Client: The target is an acyl carrier protein from Alphaproteobacteria, possibly just one domain of it, and the binder is a nanobody. How does the starting design sit?

Target: MAIWDQLTAVLRTQFKDGALPVTVETTASDVPGWDSLAHIRFILAVEKGFGIKFRTAEISSFDNLGDLAAMIAQKLQ

Starting design: QVQLQESGGGLVQAGGSLRLSCAASGGTFNTNRMGWFRQAPGKEREFVAASLGSLGITYYADSVRGRFTISRDNAKNTVYLEMNSLKPEDTAVYYCAAPDPHKFALKREESYAFWGQGTQVTVSS

Modelled complex:
Amino acid sequence: MAIWDQLTAVLRTQFKDGALPVTVETTASDVPGWDSLAHIRFILAVEKGFGIKFRTAEISSFDNLGDLAAMIAQKLQ
Amino acid sequence: QVQLQESGGGLVQAGGSLRLSCAASGGTFNTNRMGWFRQAPGKEREFVAASLGSLGITYYADSVRGRFTISRDNAKNTVYLEMNSLKPEDTAVYYCAAPDPHKFALKREESYAFWGQGTQVTVSS
């Protein structure tokens, strides 16, 4: 739960919407304004917020926020 | 090698309930992420539900959301699928599966490297 709470906080900050409704199944297409620039900014913010780094192949290994949370959890181990 | 064994299938009347179990065994098996799929006669195998382990995150296909519940018992290395309000359309062979450790898209069948034999669920009208 701590990873999910922090991840959603990063998302809401980056997309400037503190009440953005998201679920573990939310994809980029579900979030208004998630273009390629916003994606880069979001990924960098996640890396900074959790102290991790993504490889390009890892980014393509998930589809939604829940998958991303699981990937973050594995990197923090 | 990870080995998965489903149990709990059977014949049930529409509106009824069943609980499927998936027991995992084999060496250093990581049960953090597990999925359930099903295949009806003449159809492609489809995603049903998944659990992302200790994060407490679960996914459901739209066709089962609100009726099926995935849960796990870490001490027994077992994942469950509780199926309520069953419909004839739920008739299928149900498979549990475990993903390749480096694949995270749990709704995709291609993410799963280890599969059980399957258990038949038949829902009569």

Consultant: All the structures and binding outcomes here are computed, not measured. Numbering is sequential along each chain, without an antibody scheme.

In the binder's CDR2, Leu52, Leu55 and Ile57 lie along the target helix running through Gly66, Ala69, Ala70 and Ala73, while Tyr59 reaches from that helix to the neighboring loops. In CDR3, Phe104 rests against the same helix, and Ala105 sits by the target's Ser61 to Asp63 loop. The binder's Arg65 and Lys107 form salt bridges with target Glu25, and its Arg108 forms one with Asp63.

Client: With that as the reference, what does changing the binder's alanine 105 to leucine do?

Consultant: The modelled interaction gets much weaker. Ala105 packs against target Phe62 and Asp63 and makes a backbone hydrogen bond with Ser61. The leucine mutant has no reliable placement, which suggests that a backbone lying so close to the target leaves little room for a bulky side chain.

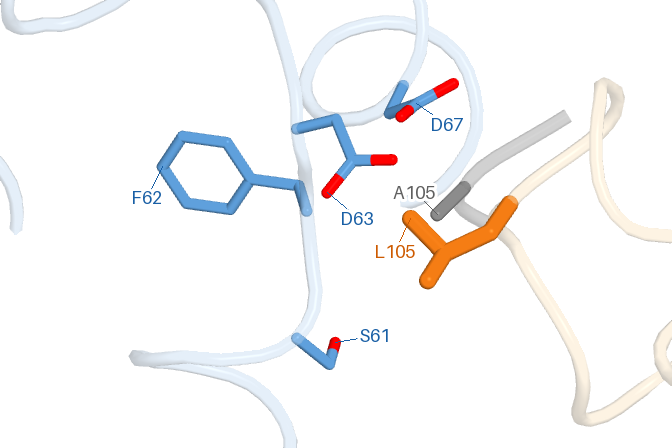
Alanine 105 to leucine near Ser61, Phe62 and Asp63, with the old side chain gray, the new one orange and target residues blue. In every panel, a dashed line is a polar contact in that particular model; only those that persist from model to model count as bonds in the text.

Client: And isoleucine 57 to phenylalanine?

Consultant: This mutant ranks higher and becomes the reference. Ile57 touches target Val24 and Gly66, whereas Phe57 keeps Val24 and trades Gly66 for Trp4. The larger ring probably covers this hydrophobic patch better, although binder Leu52 loses contact with Ala70.

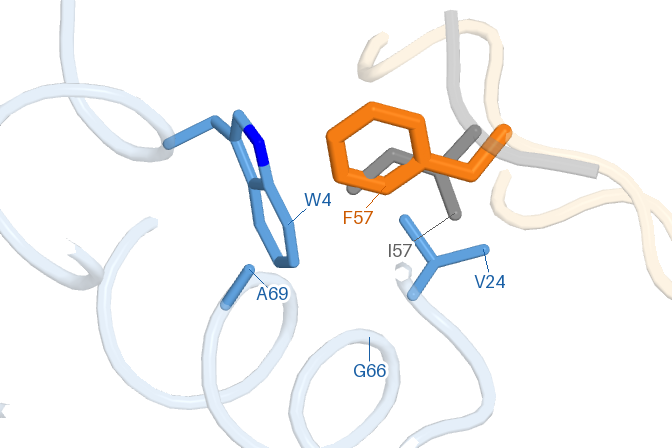
Isoleucine 57 to phenylalanine, with target Trp4, Val24, Gly66 and Ala69.

Client: What about phenylalanine 104 to aspartate?

Consultant: Computed binding drops sharply. Phe104 lies against target Ala70, Met71 and Gln74, and without it no convincing pose emerges. A short, charged side chain is presumably a poor cover for this largely nonpolar stretch of helix.

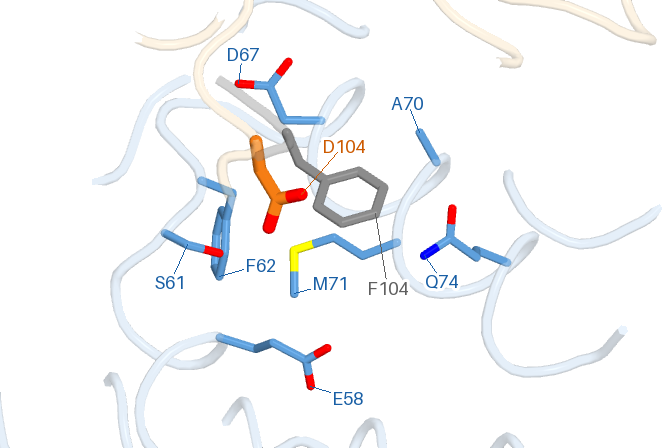
Phenylalanine 104 to aspartate, overlaid on the reference pose, with target Ala70, Met71 and Gln74.

Client: How does leucine 106 to asparagine fare?

Consultant: It ranks far lower, and its position on the target becomes uncertain. Leu106 only grazes target Asp67, so lost contact hardly explains this. A hydrophobic side chain here may help hold CDR3 in shape.

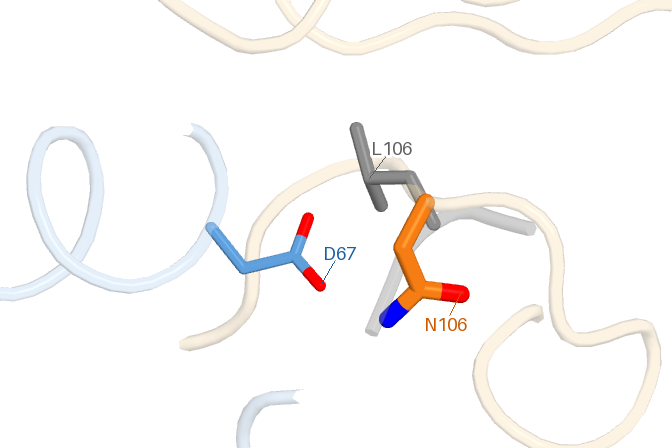
Leucine 106 to asparagine, overlaid on the reference pose, with target Asp67.

Client: Arginine 108 to histidine?

Consultant: Computed binding goes down. His108 still packs against target Asp63, but the arginine's salt bridge is gone. Histidine is shorter and mostly neutral, so the charge pairing seems to matter beyond simple contact.

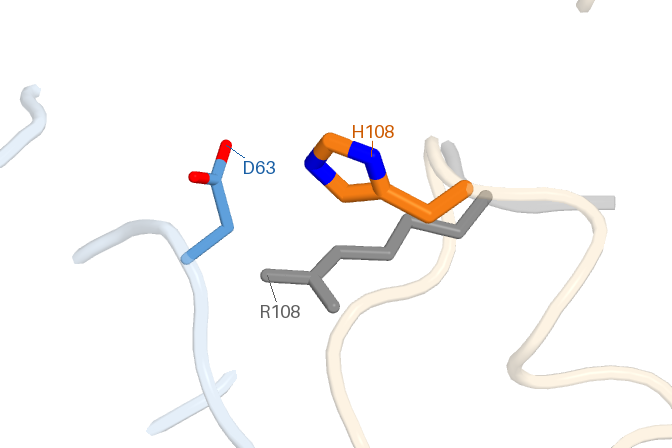
Arginine 108 to histidine beside target Asp63.

Client: What happens with tyrosine 59 to arginine?

Consultant: The modelled interaction weakens greatly, leaving no dependable pose. Tyr59 packs against target Val24, Glu25, Asn64, Gly66 and Asp67, and hydrogen bonds with Asn64 and Asp67. Arginine might seem suited to the nearby acids, but it probably cannot reproduce the fit of a flat ring with a hydroxyl at its tip.

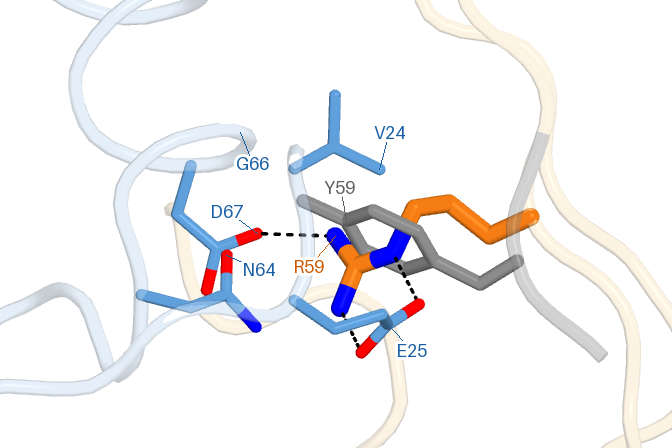
Tyrosine 59 to arginine, with target Val24, Glu25, Asn64, Gly66 and Asp67.

Client: And alanine 105 to asparagine?

Consultant: This mutant ranks well below the reference. Ala105 now packs against target Asp63, and with asparagine the binder finds no clear placement. Since a polar replacement fares as poorly as leucine, size is the likelier obstacle.

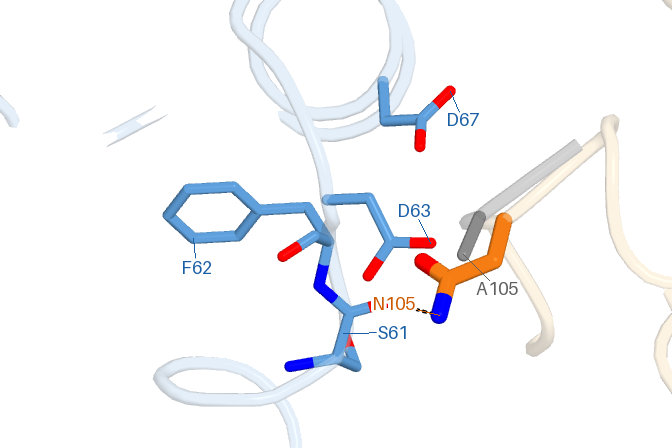
Alanine 105 to asparagine, with target Ser61, Phe62, Asp63 and Asp67.

Client: Suppose leucine 55 to glycine comes together with alanine 105 to serine.

Consultant: The modelled interaction gets weaker. Leu55 covers target Ala69, Ala70 and Ala73, while glycine makes no lasting contact. The small Ser105 does fit, hydrogen bonding to Asp63 and the backbone of Ser61. Lost hydrophobic packing may outweigh those bonds, but the two edits cannot be judged separately.

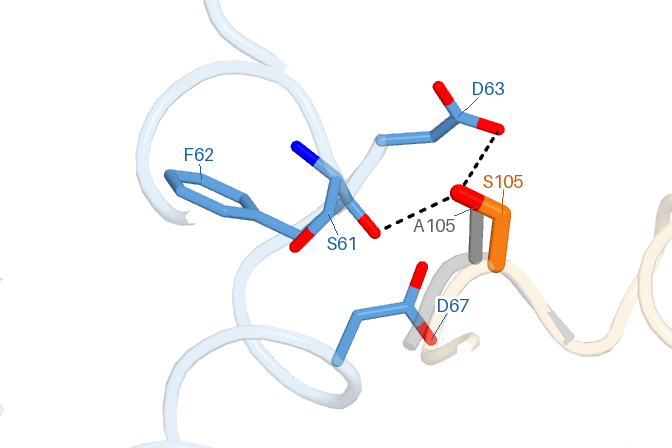
Alanine 105 to serine, with target Ser61, Phe62, Asp63 and Asp67.

Client: What does tyrosine 59 to glutamate give?

Consultant: A steep fall in computed binding, with no trustworthy pose. Glutamate gives up the ring and would bring negative charge near target Glu25 and Asp67. Repulsion may contribute, but arginine also fares badly, so losing the tyrosine's fit is the likely common cause.

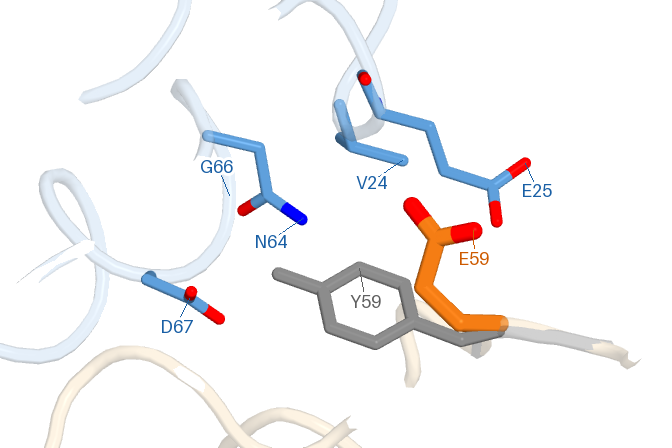
Tyrosine 59 to glutamate, overlaid on the reference pose, with target Glu25, Asn64 and Asp67.

Client: Arginine 108 to tyrosine?

Consultant: It ranks much lower, and the binder cannot be placed with confidence. Like histidine, tyrosine cannot keep the salt bridge to target Asp63, and its bulkier ring may also be harder to accommodate.

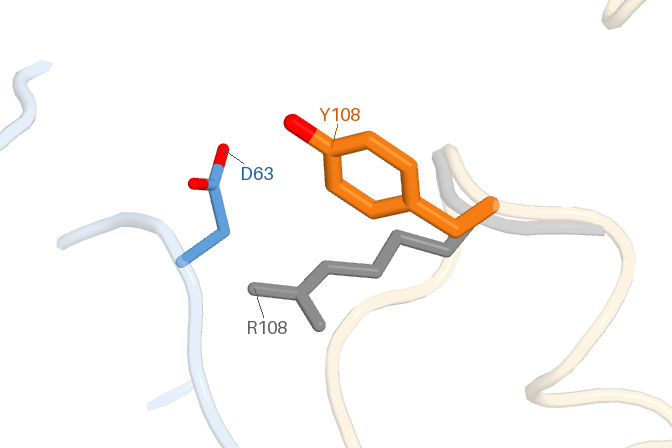
Arginine 108 to tyrosine beside target Asp63.

Client: How about threonine 58 to histidine?

Consultant: Computed binding goes up, so His58 joins Phe57 in the reference. Both threonine and histidine merely brush target Val24, and the contacts do not explain the gain.

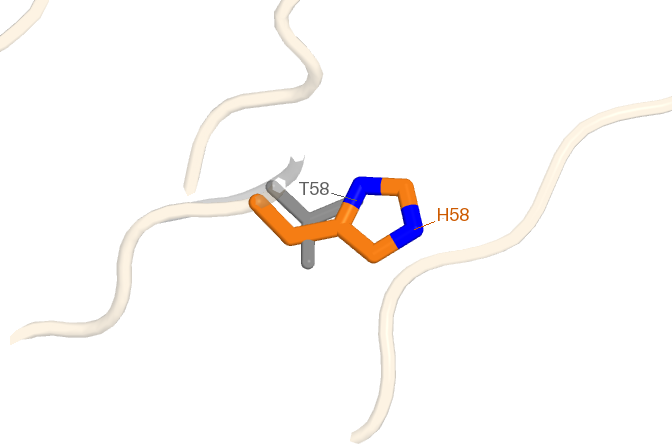
Threonine 58 to histidine, with no target residue near enough to draw.

Client: And tyrosine 59 to tryptophan with alanine 105 to glutamate?

Consultant: The modelled interaction becomes far weaker, and the pose shifts. Trp59 leaves the tyrosine's site to pack and hydrogen bond with target Gln74. Ala105 lightly touches Ser61, Asp63 and Asp67, whereas Glu105 just reaches Ala73. Elsewhere, binder Leu52 moves from Gly66 to Ala70, Leu55 loses Ala70, and Lys107 stops packing on Glu25. Either enlarged side chain could be responsible.

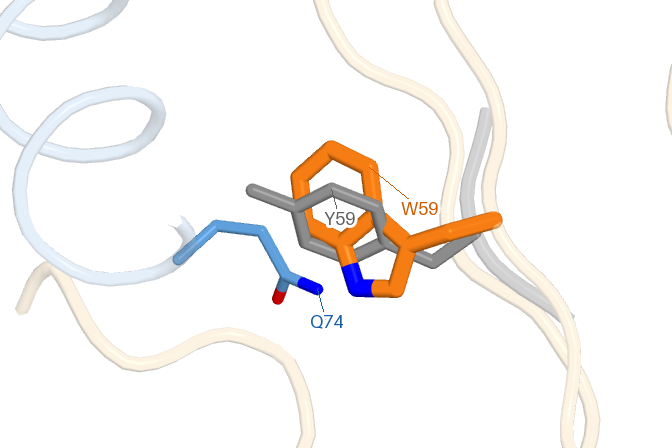
Tyrosine 59 to tryptophan near target Gln74, with the reference overlaid on the mutant's pose.

Client: What about leucine 55 to phenylalanine with lysine 107 to valine?

Consultant: The pair ranks lower and binds in a different modelled pose. Phe55 meets target Ser61 instead of the leucine's Ala69 and Ala70. Val107 only skims Gln74, and the lysine's salt bridge to Glu25 disappears. Both original residues plausibly help orient the binder, though neither edit is isolated.

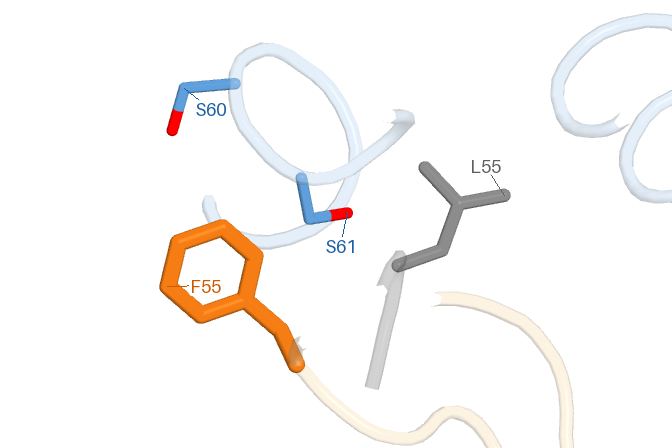
Leucine 55 to phenylalanine near target Ser60 and Ser61, with the reference overlaid on the mutant's pose.

Client: Phenylalanine 104 to tyrosine?

Consultant: Computed binding goes down. Tyr104 keeps the packing on target Ala70, Met71 and Gln74, and binder Leu55 even picks up Met1, so the contacts show no obvious cause. The added hydroxyl may be partly buried without a partner, which would fit the poor result with aspartate.

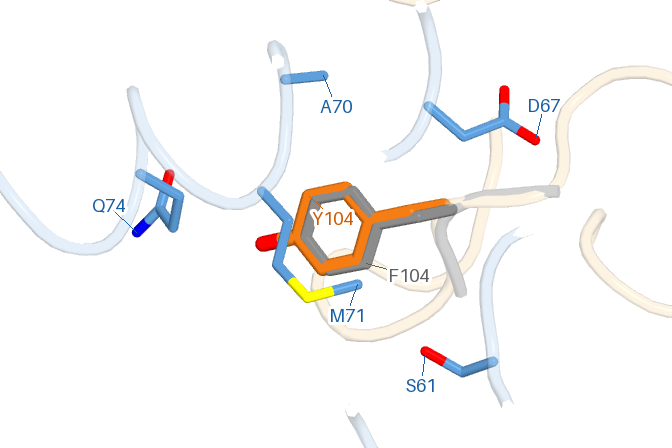
Phenylalanine 104 to tyrosine, with target Ala70, Met71 and Gln74.

Client: What follows from glutamate 109 to proline?

Consultant: A much lower rank, along with a different pose. Neither residue makes sustained contact with the target. Proline restricts the backbone, so it may distort the CDR3 loop that presents Lys107 and Arg108.

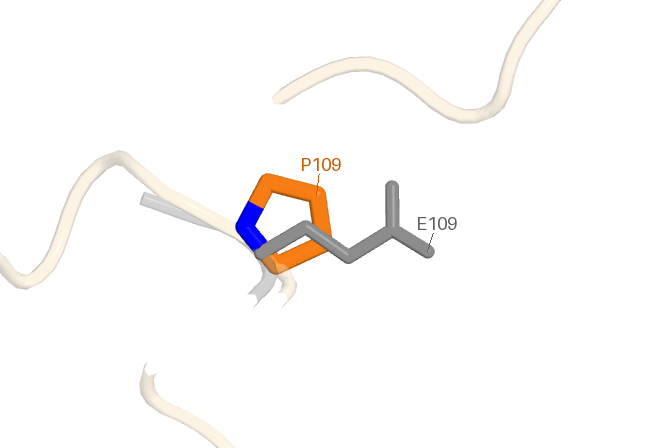
Glutamate 109 to proline, with the reference overlaid on the mutant's pose and no target residue near enough to draw.

Client: And asparagine 30 to serine?

Consultant: Computed binding is essentially unchanged, and the reference keeps Asn30. This CDR1 residue has only a glancing contact with target Gln74, which serine gives up at little apparent cost.

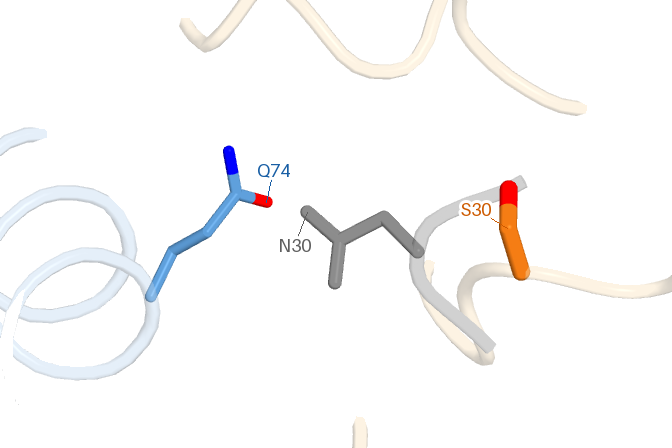
Asparagine 30 to serine near target Gln74.

Client: How does leucine 52 to aspartate do with leucine 106 to methionine?

Consultant: The modelled interaction gets stronger, and both edits enter the reference. Leu52 packs on target Gly66, while Asp52 only brushes Ala70. Where Leu106 grazes Asp67, Met106 hydrogen bonds to it through the binder's backbone. Binder Phe57 leaves Trp4 for Gly66 and Ala69, and Tyr59 loses its Val24 packing and its hydrogen bond to Asn64.

Unlike asparagine, methionine keeps position 106 hydrophobic, and the smaller Asp52 may make room for Phe57. Neither edit can be credited alone.

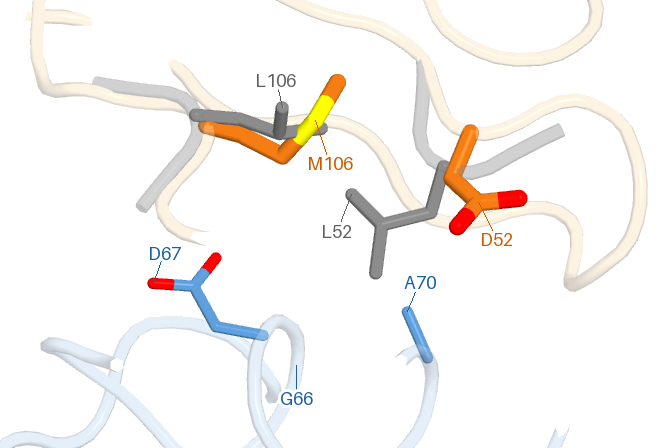
Leucine 52 to aspartate and leucine 106 to methionine, with target Gly66, Asp67 and Ala70.

Client: Which design is best overall?

Consultant: That one, carrying Asp52, Phe57, His58 and Met106. It ranks far above the start, and its interface is predicted with confidence.

Final design: QVQLQESGGGLVQAGGSLRLSCAASGGTFNTNRMGWFRQAPGKEREFVAASDGSLGFHYYADSVRGRFTISRDNAKNTVYLEMNSLKPEDTAVYYCAAPDPHKFAMKREESYAFWGQGTQVTVSS

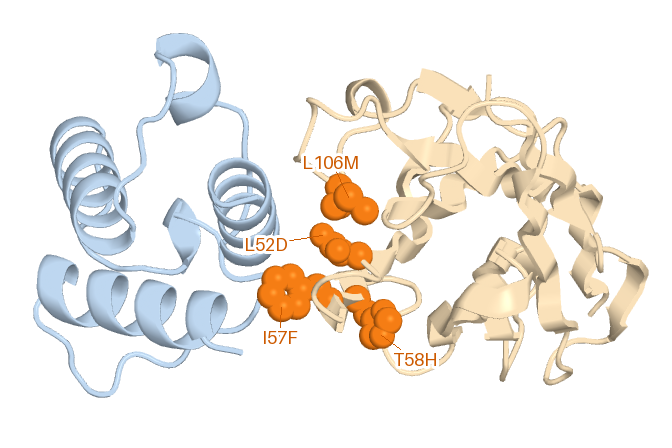
The final complex, with the target pale blue, the binder pale orange and the side chains that differ from the start as orange spheres.

Client: So what does this target want from a binder?

Consultant: The predictions favor hydrophobic cover for its helix, flanked by positive charge. On the binder, that means Phe104 against target Ala70, Met71 and Gln74, Leu55 against Met1, Ala69 and Ala70, and Phe57 against Val24, Gly66 and Ala69. Tyr59, packed on Glu25 and Gly66, is preferred to every replacement tried. Binder Arg65 and Lys107 pair with target Glu25, which also hydrogen bonds to the backbone of Tyr60, and Arg108 pairs with Asp63.

They also favor a small residue at binder position 105 and a hydrophobic one at 106, and they favor His58 for reasons that remain unclear. They weigh against added polarity at 104, bulk at 105, losing the positive charge at 108, and proline at 109.